Client: Which surface of the target does my nanobody cover? The target is a bacterial MIP18 family-like domain-containing protein: MASGTDTPNSAWREAVVSALLDSPDIVQVLRLTIVEDSDSKTLVVAASVACVDTLPTHVLAGALRDAKRRVEEVVGQSTVYLEPDLVRDPDRDEPATDVIVIKASD

The starting nanobody is: QVQLVESGGGLVQAGGSLRLSCAASRRLSSGSSVAWFRQAPGKEREFVAKIHWGLGIPTYGDSVKGRFTISRDNAEYLVYLQMDSLKPEDTAVYYCAAAEWFSFSNSEEIFDYWGQGTQVTVSS

A model of the two together, with the target as the first chain:
């Protein structure tokens, strides 16, 4: 157990997922990976999202750019990567979520 | 760049209450974290409580959980620490600290901005 490094903060995770889904073009968050590097004082947020599968490329790019901005408003200083996917998972109620904290010292 | 000023410290008898305030010099981003730390003479600085600015979600240190409440006022750029059921062991200088991101860690190293501290003394 990593004391002080693992927060079971479901409200925070729900805020990130809600930020991603605040779009008519993104229909599901499939995976959410968050990496915290305490030395660099940054978060990396990576998510796999299912998008509407008939979108033109420029509409998809815009939707992903806007979603990144909305996530940054929740987590602050961060780098956000979004991977679009055409495959919905109707059996998944919540994204598969990993949180990784990288400590400053060995 | 954020400047933080603590206030509300003082002398109080055991079992009493105090409310500390932390004023930020400008609007904090919604993803910011604001925390209280304390340091008693001869001891290491200890995490007390943290709040996610935009969502208002608190985290507490084990020694204060159930007795202290952290909150914030978005309109006035203020963070409060309500301290109830105070004990002599709570005697310390209390510091406000801020980071412009949310971290899962409660370590003091994640916070870039620090106030100068306010003294809280709890008498027997």
């Amino acid at each position: 157990m990593a004391s002080g490094t693992d927060t079971p903060n479901s409200a925070w995770r729900e805020a990130v997922v809600s930020a991603l889904l605040d779009s008519p073009d993104i229909v599901q968050v499939l995976r959410l990976t968050i990496v915290e590097d305490s030395d660099s004082k940054t978060l990396v947020v990576a998510a796999s999202v299912a998008c509407v599968d008939t979108l033109p490329t420029h509409v998809l790019a815009g939707a992903l750019r806007d979603a990144k901005r909305r996530v940054e408003e929740v987590v602050g200083q961060s780098t956000v990567y979004l991977e679009p996917d055409l495959v919905r998972d109707p059996d998944r109620d919540e994204p598969a979520t990993d949180v990784i904290v990288i400590k400053a010292s060995d | 760049q954020v400047q933080l000023v603590e206030s509300g410290g003082g002398l109080v008898q055991a079992g009493g209450s105090l409310r500390l305030s932390c004023a930020a010099s400008r609007r904090l981003s919604s993803g910011s974290s604001v925390a209280w730390f304390r340091q008693a003479p001869g001891k290491e600085r200890e995490f007390v409580a943290k709040i996610h600015w935009g969502l208002g979600i608190p985290t507490y240190g084990d020694s204060v959980k159930g007795r202290f409440t952290i909150s914030r006022d978005n309109a006035e750029y203020l963070v409060y620490l309500q301290m109830d059921s105070l004990k002599p062991e709570d005697t310390a200088v209390y510091y406000c600290a801020a980071a412009e991101w949310f971290s899962f860690s409660n370590s003091e190293e994640i916070f870039d901005y620090w106030g100068q501290g306010t003294q809280v003394t709890v008498s027997s």

Consultant: It covers a patch of helices, strands and loops. On the target, A11, W12, A15 and E73 to V75 are helical, I34, E36, K41 to L43, V99 and V101 lie in strands, and S38, G76 and Q77 in loops. Numbering runs sequentially along each chain, with no antibody scheme. All structures and binding outcomes here are computed, not measured.

Client: Binder G31, in CDR1, shares a backbone hydrogen bond with target E73. Does binding rise after G to N at position 31?

Consultant: No, predicted binding falls sharply, and no reliable pose emerges. Such a close backbone approach may leave little room for a side chain.

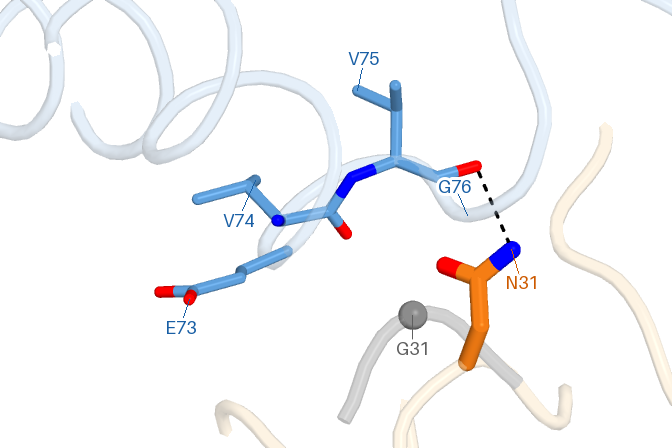
G to N at position 31 near target E73 to G76, with the old side chain gray, the new orange and target residues blue. Here and below, any dashes link polar atoms that lie close in one sampled model; the description keeps to bonds found in a majority of the models.

Client: Take S to G at position 30, S to I at 32 and F to L at 104. S30 hydrogen-bonds to target E73's backbone, and S32 has no stable contact. F104, in CDR3, packs against target W12, I34, E36, V99 and V101, and its backbone bonds to E36. Keep or drop?

Consultant: Drop it; predicted binding suffers and the pose is uncertain. Leucine may underfill that largely hydrophobic patch, but any of the mutations could be responsible.

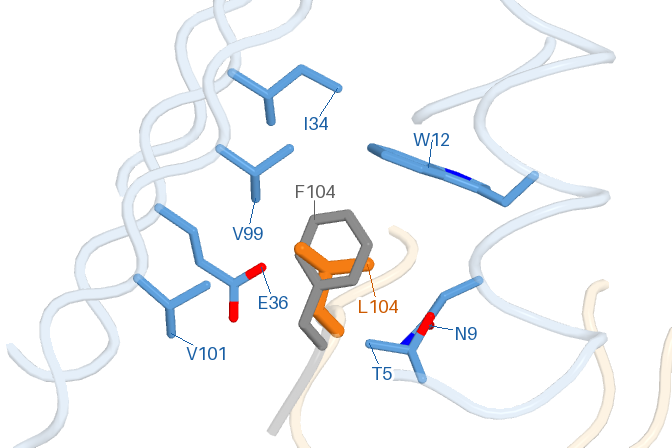
F to L at position 104, with target W12, I34, E36, V99 and V101.

Client: CDR3's N106 has no lasting target contact. How would N to E at position 106 fare against the running best?

Consultant: Likely on par. The glutamate grazes target M1, while binder E100 loses its backbone bond to target Q77. Position 106 seems peripheral, and the start remains the running best.

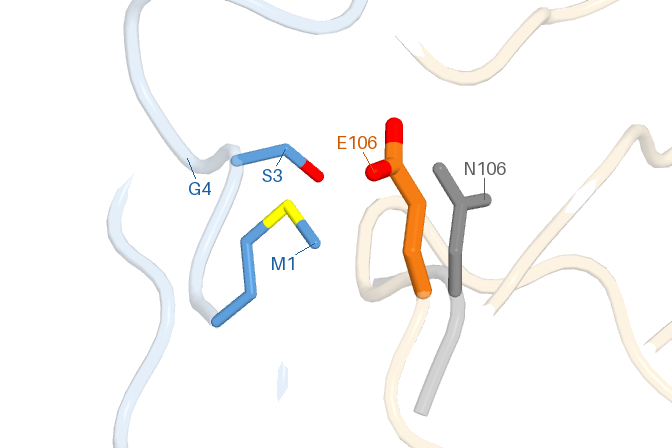
N to E at position 106, with target M1, S3 and G4.

Client: Would I regret ordering F to L at position 104, S to N at 105 and I to Y at 110? F104 fills the hydrophobic patch, S105 brushes target G4, T5, E36 and S38, and I110 brushes target K41.

Consultant: Probably; predicted binding gets much worse, with no dependable pose. Leucine at 104 is again a suspect, though it isn't isolated.

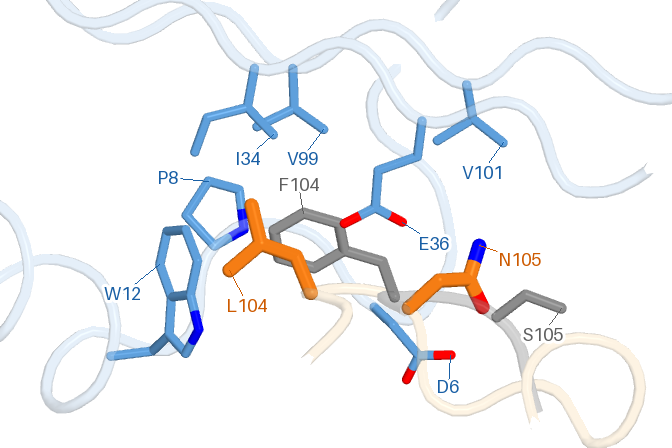
F to L at position 104 and S to N at 105, with target P8, W12, I34, E36 and V101.

Client: Would G to L at position 31, where the backbone bonds to target E73, be worth keeping?

Consultant: No, modelled binding declines and the placement is unclear. Polar and nonpolar replacements both lose, suggesting a need for glycine's small size or flexibility.

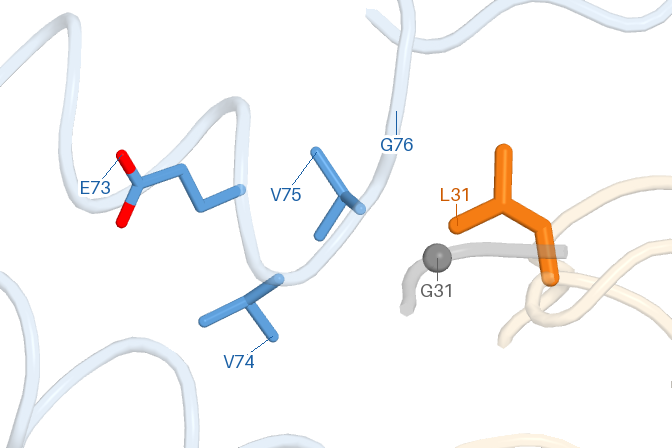
G to L at position 31, with target E73 to G76.

Client: CDR3's W101 lies against target E36, K41, T42, L43, G76 and Q77. How would you classify W to D at position 101?

Consultant: Strongly affinity-reducing in the prediction, without a trustworthy pose. Aspartate probably cannot cover the ring's broad footprint, and target E36 may repel its charge.

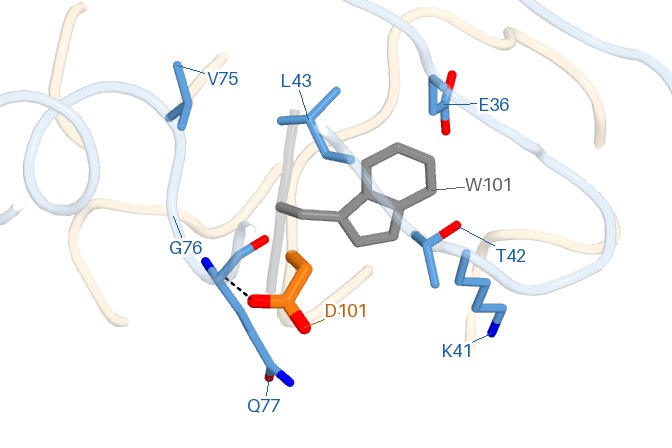
W to D at position 101, with target E36, K41 to L43, G76 and Q77.

Client: CDR3's D112 forms a salt bridge with target K41. Does binding rise after D to Y at position 112?

Consultant: No, computed binding drops steeply, and no convincing pose appears. Tyrosine cannot form that bridge, but its bulk may be the real trouble.

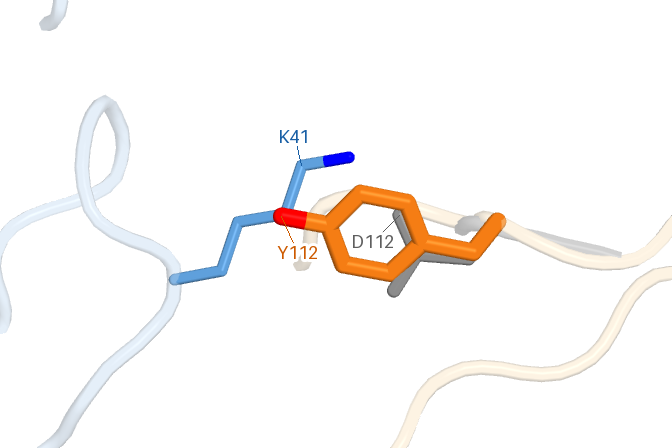
D to Y at position 112, overlaid on the earlier pose, with target K41.

Client: CDR3's F111 only skims target K41. Would you keep F to R at position 111?

Consultant: Drop it; predicted binding suffers badly and the pose is unresolved. So light a contact doesn't explain that. Perhaps the ring supports the binder's own loop.

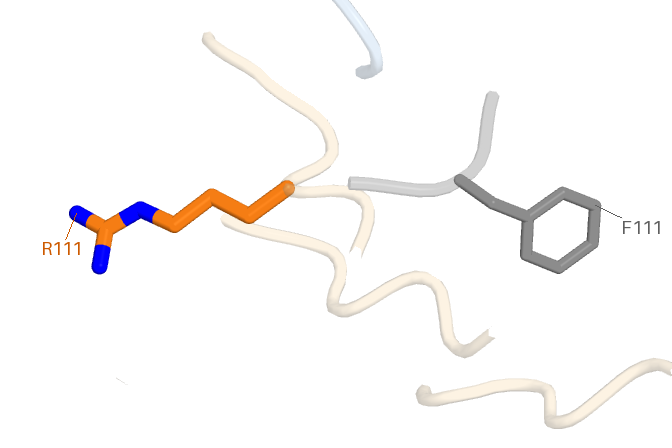
F to R at position 111, overlaid on the earlier pose, with no target residue close enough to draw.

Client: How would L to K at position 55, W to L at 101 and D to G at 112 fare? L55, in CDR2, rests on target W12 and A15, W101 has its broad footprint, and D112 pairs with target K41.

Consultant: Likely far worse than the running best, with no firm pose. Losing the tryptophan or putting charge against a nonpolar helix face could hurt, but the effects can't be separated.

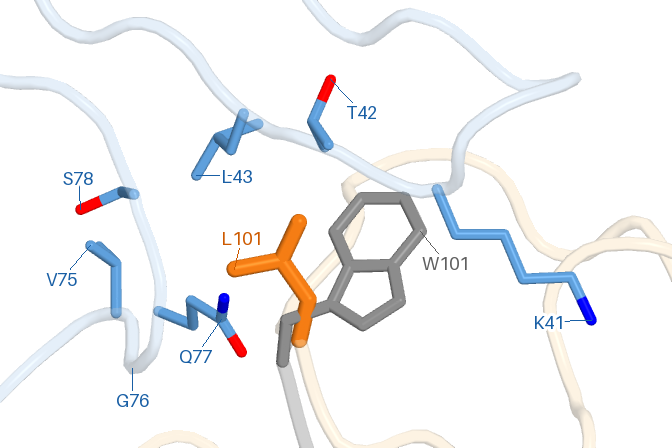
W to L at position 101, with target K41 to L43 and V75 to S78.

Client: Binder S30 hydrogen-bonds to target E73's backbone. Would I regret S to K at position 30?

Consultant: No, it improves predicted binding and becomes the running best. The lysine only grazes E73, and the pose shifts. Binder H52 moves its backbone-directed bond from target V74 to V75 and packs on W12, while binder L55 gains target V74. The bonds from binder G31 and E100 disappear. Attraction to the acidic E73 or the new packing may help, though no salt bridge appears.

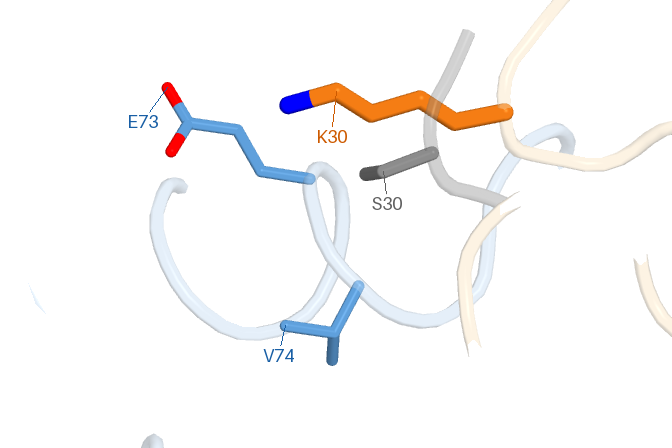
S to K at position 30, with target E73 and V74.

Client: Would G to T at position 31, F to W at 102 and F to S at 104 be worth keeping? G31 now skims target V75 to Q77, F102 packs on target W12, and F104 on target W12, I34, L43 and V99.

Consultant: No, predicted binding declines greatly, leaving no credible pose. Serine would probably leave the hydrophobic patch uncovered, and either other mutation could add crowding.

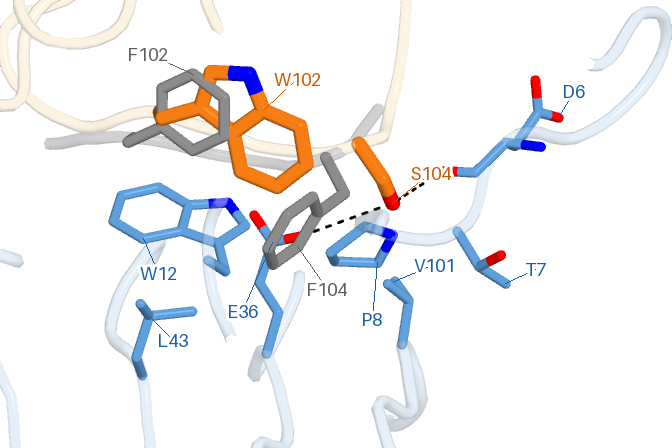
F to S at position 104 and F to W at 102, with target W12, E36, L43 and V101.

Client: Classify F to M at position 102 alone, where the ring meets target W12.

Consultant: Affinity-enhancing as modelled, so it joins K30 in the running best. Methionine packs on target W12 and V75 and bonds backbone to backbone with V75. The pose shifts: binder H52 returns to target V74, binder E100 regains target Q77, and binder I57 reaches target P8, while the previous packing gains go. A flexible nonpolar chain probably fits here more easily than a rigid ring.

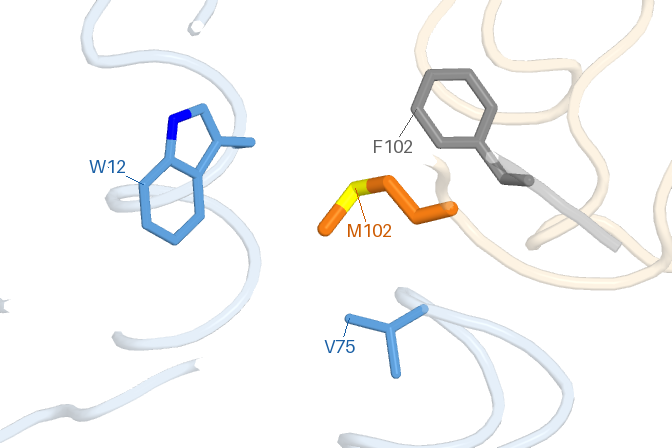
F to M at position 102, with target W12 and V75.

Client: Binder E100 bonds backbone to backbone with target Q77. Does binding rise after E to D at position 100?

Consultant: No, predicted binding stays about flat, so E100 remains. The bond survives, presumably because it needs no particular side chain. Binder S103 replaces S105 in a hydrogen bond to target E36, and binder I57 leaves target P8.

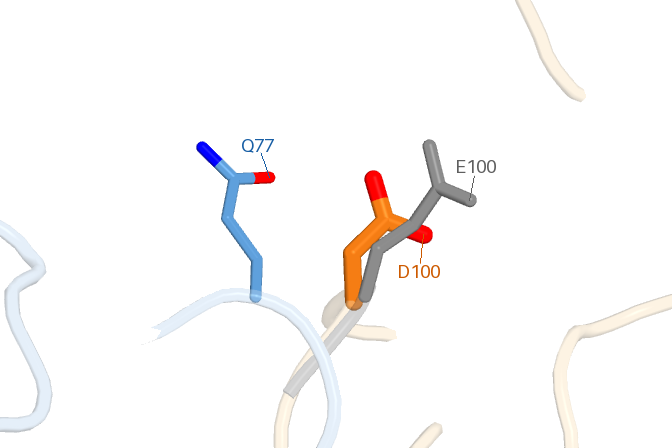
E to D at position 100, with target Q77.

Client: Keep or drop G to E at position 31, S to T at 105 and N to H at 106? G31 skims target E73 to G76, S105 bonds to target E36 through backbone and side chain, and N106 has no stable contact.

Consultant: Drop it; predicted binding suffers greatly. In a shifted pose, E31 packs on target V75 and G76, H106 on target P8, and T105 on target E36 and V101, keeping only its side-chain bond. Binder K50, H52 and T59 gain contacts, while L55, I57 and E100 lose some. Replacing G31 is a plausible cause, and new contacts evidently need not mean a better fit.

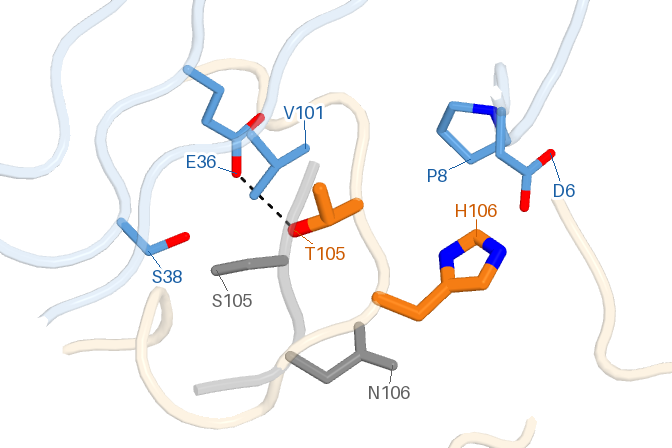
S to T at position 105 and N to H at 106, with target P8, E36, S38 and V101.

Client: How would L to Y at position 55, T to S at 59 and F to D at 111 fare? L55 rests on target W12 and A15, T59 brushes target D6, and F111 brushes target K41.

Consultant: Likely far worse, with an unreliable pose. As with arginine, a charge at 111 may unsettle CDR3, though tyrosine could also crowd the helix.

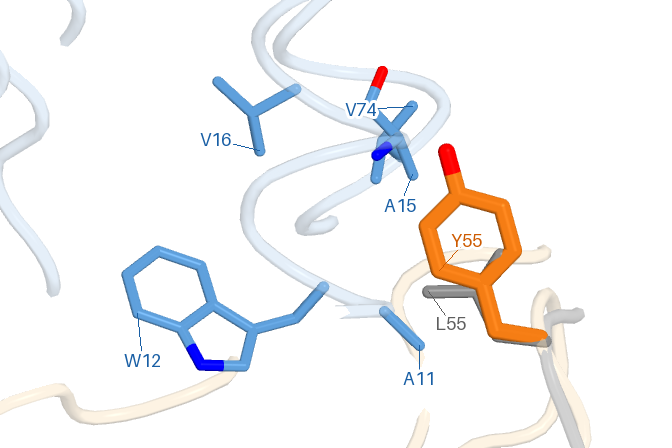
L to Y at position 55, overlaid on the earlier pose, with target A11, W12, A15, V16 and V74.

Client: Would I regret P to T at position 58, I to T at 110 and D to G at 112? P58 has no stable contact, I110 packs on target S38, and D112 forms the salt bridge with target K41.

Consultant: No, predicted binding improves, and all three enter the running best. T58 still makes no steady contact, T110 hydrogen-bonds to S38, and G112 just skims K41. Binder W101 gains a bond to target E36 and binder E109 a backbone bond to K41, while W101 leaves target Q77 and binder S105 loses its side-chain bond. A hydroxyl plausibly suits the polar S38, but this candidate alone can't apportion credit.

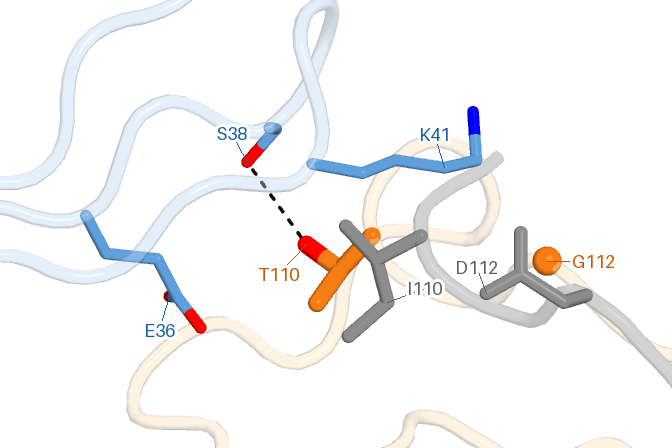
I to T at position 110 and D to G at 112, with target E36, S38 and K41.

Client: Would K to Y at position 30, M to R at 102 and F to N at 104 be worth keeping? K30 brushes target E73 and V74, M102 holds target W12 and V75, and F104 covers the hydrophobic patch.

Consultant: No, modelled binding declines steeply, with no secure pose. Polar groups at 102 and 104 would probably be costly to bury, though no mutation is isolated.

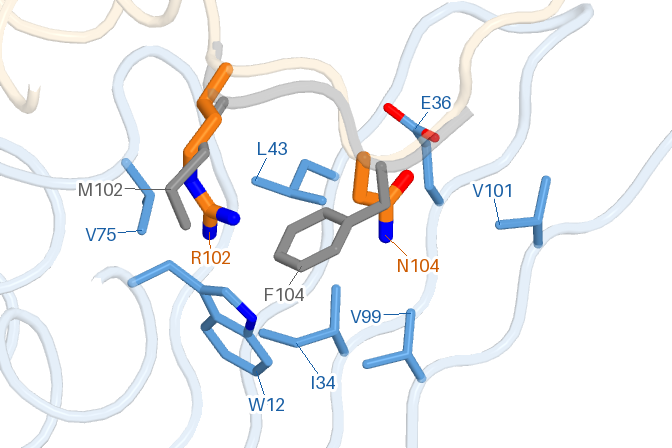
F to N at position 104 and M to R at 102, overlaid on the earlier pose, with target W12, I34, L43, V75 and V99.

Client: Binder G112 skims target K41. Classify G to D at position 112.

Consultant: Affinity-reducing, by prediction, so glycine stays. Aspartate packs on K41 without restoring the salt bridge, and binder E100 and W101 pack on target Q77. Glycine itself therefore seems to help in this background, perhaps by giving the loop room, which also fits the tyrosine result.

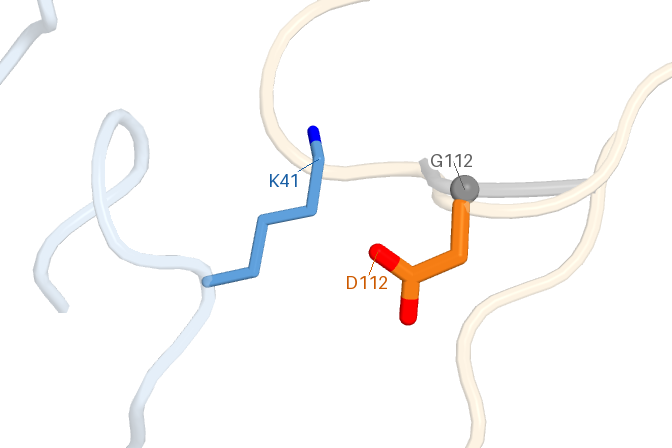
G to D at position 112, with target K41.

Client: CDR3's S103 lightly touches target E36. Does binding rise after S to P at position 103?

Consultant: No, predicted binding falls sharply. Proline touches E36 just as lightly, so contacts don't explain it. Its rigid backbone may strain the loop between binder M102 and F104.

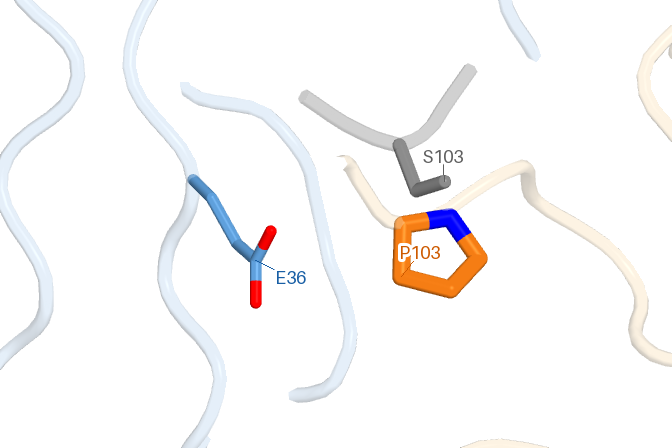
S to P at position 103, with target E36.

Client: Which design is best overall?

Consultant: The one carrying K30, T58, M102, T110 and G112. It is predicted to bind far better than the start, with moderate confidence in its interface: QVQLVESGGGLVQAGGSLRLSCAASRRLSKGSSVAWFRQAPGKEREFVAKIHWGLGITTYGDSVKGRFTISRDNAEYLVYLQMDSLKPEDTAVYYCAAAEWMSFSNSEETFGYWGQGTQVTVSS

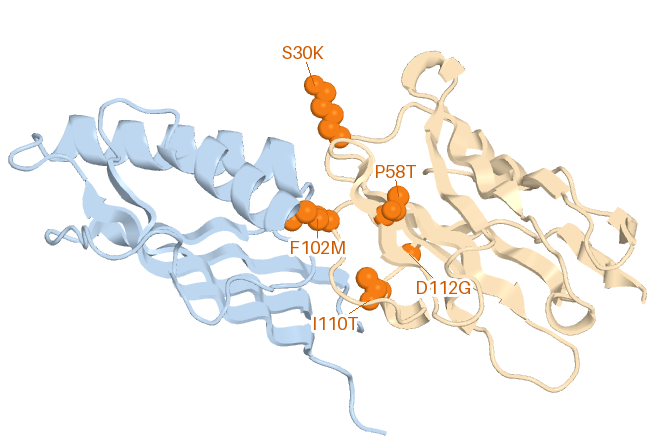
The whole final complex, with the target pale blue, the binder pale orange and side chains differing from the start as orange spheres.

Client: So what does this target want from a binder?

Consultant: The predictions favor a nonpolar CDR3 core: a broad aromatic W101 against target K41, L43 and G76, a flexible M102 against target W12 and V75, and F104 over target W12, I34, L43 and V99. Binder L55 and I57 cover the neighboring helix face. The evidence for 55 and 104 comes only from combined mutations.

Around that core, they favor hydrogen bonds to the target's backbone at V74, V75 and Q77, and from the binder's backbone to target E36 and K41. Lysine suits binder position 30, glycine suits 31 and 112, and threonine at 110 offers target S38 a polar partner. Positions 100 and 106 tolerate the acidic replacements tried.

The predictions argue against side chains at 31, small or charged residues in the core, proline at 103, charge at 111 and bulk at 112.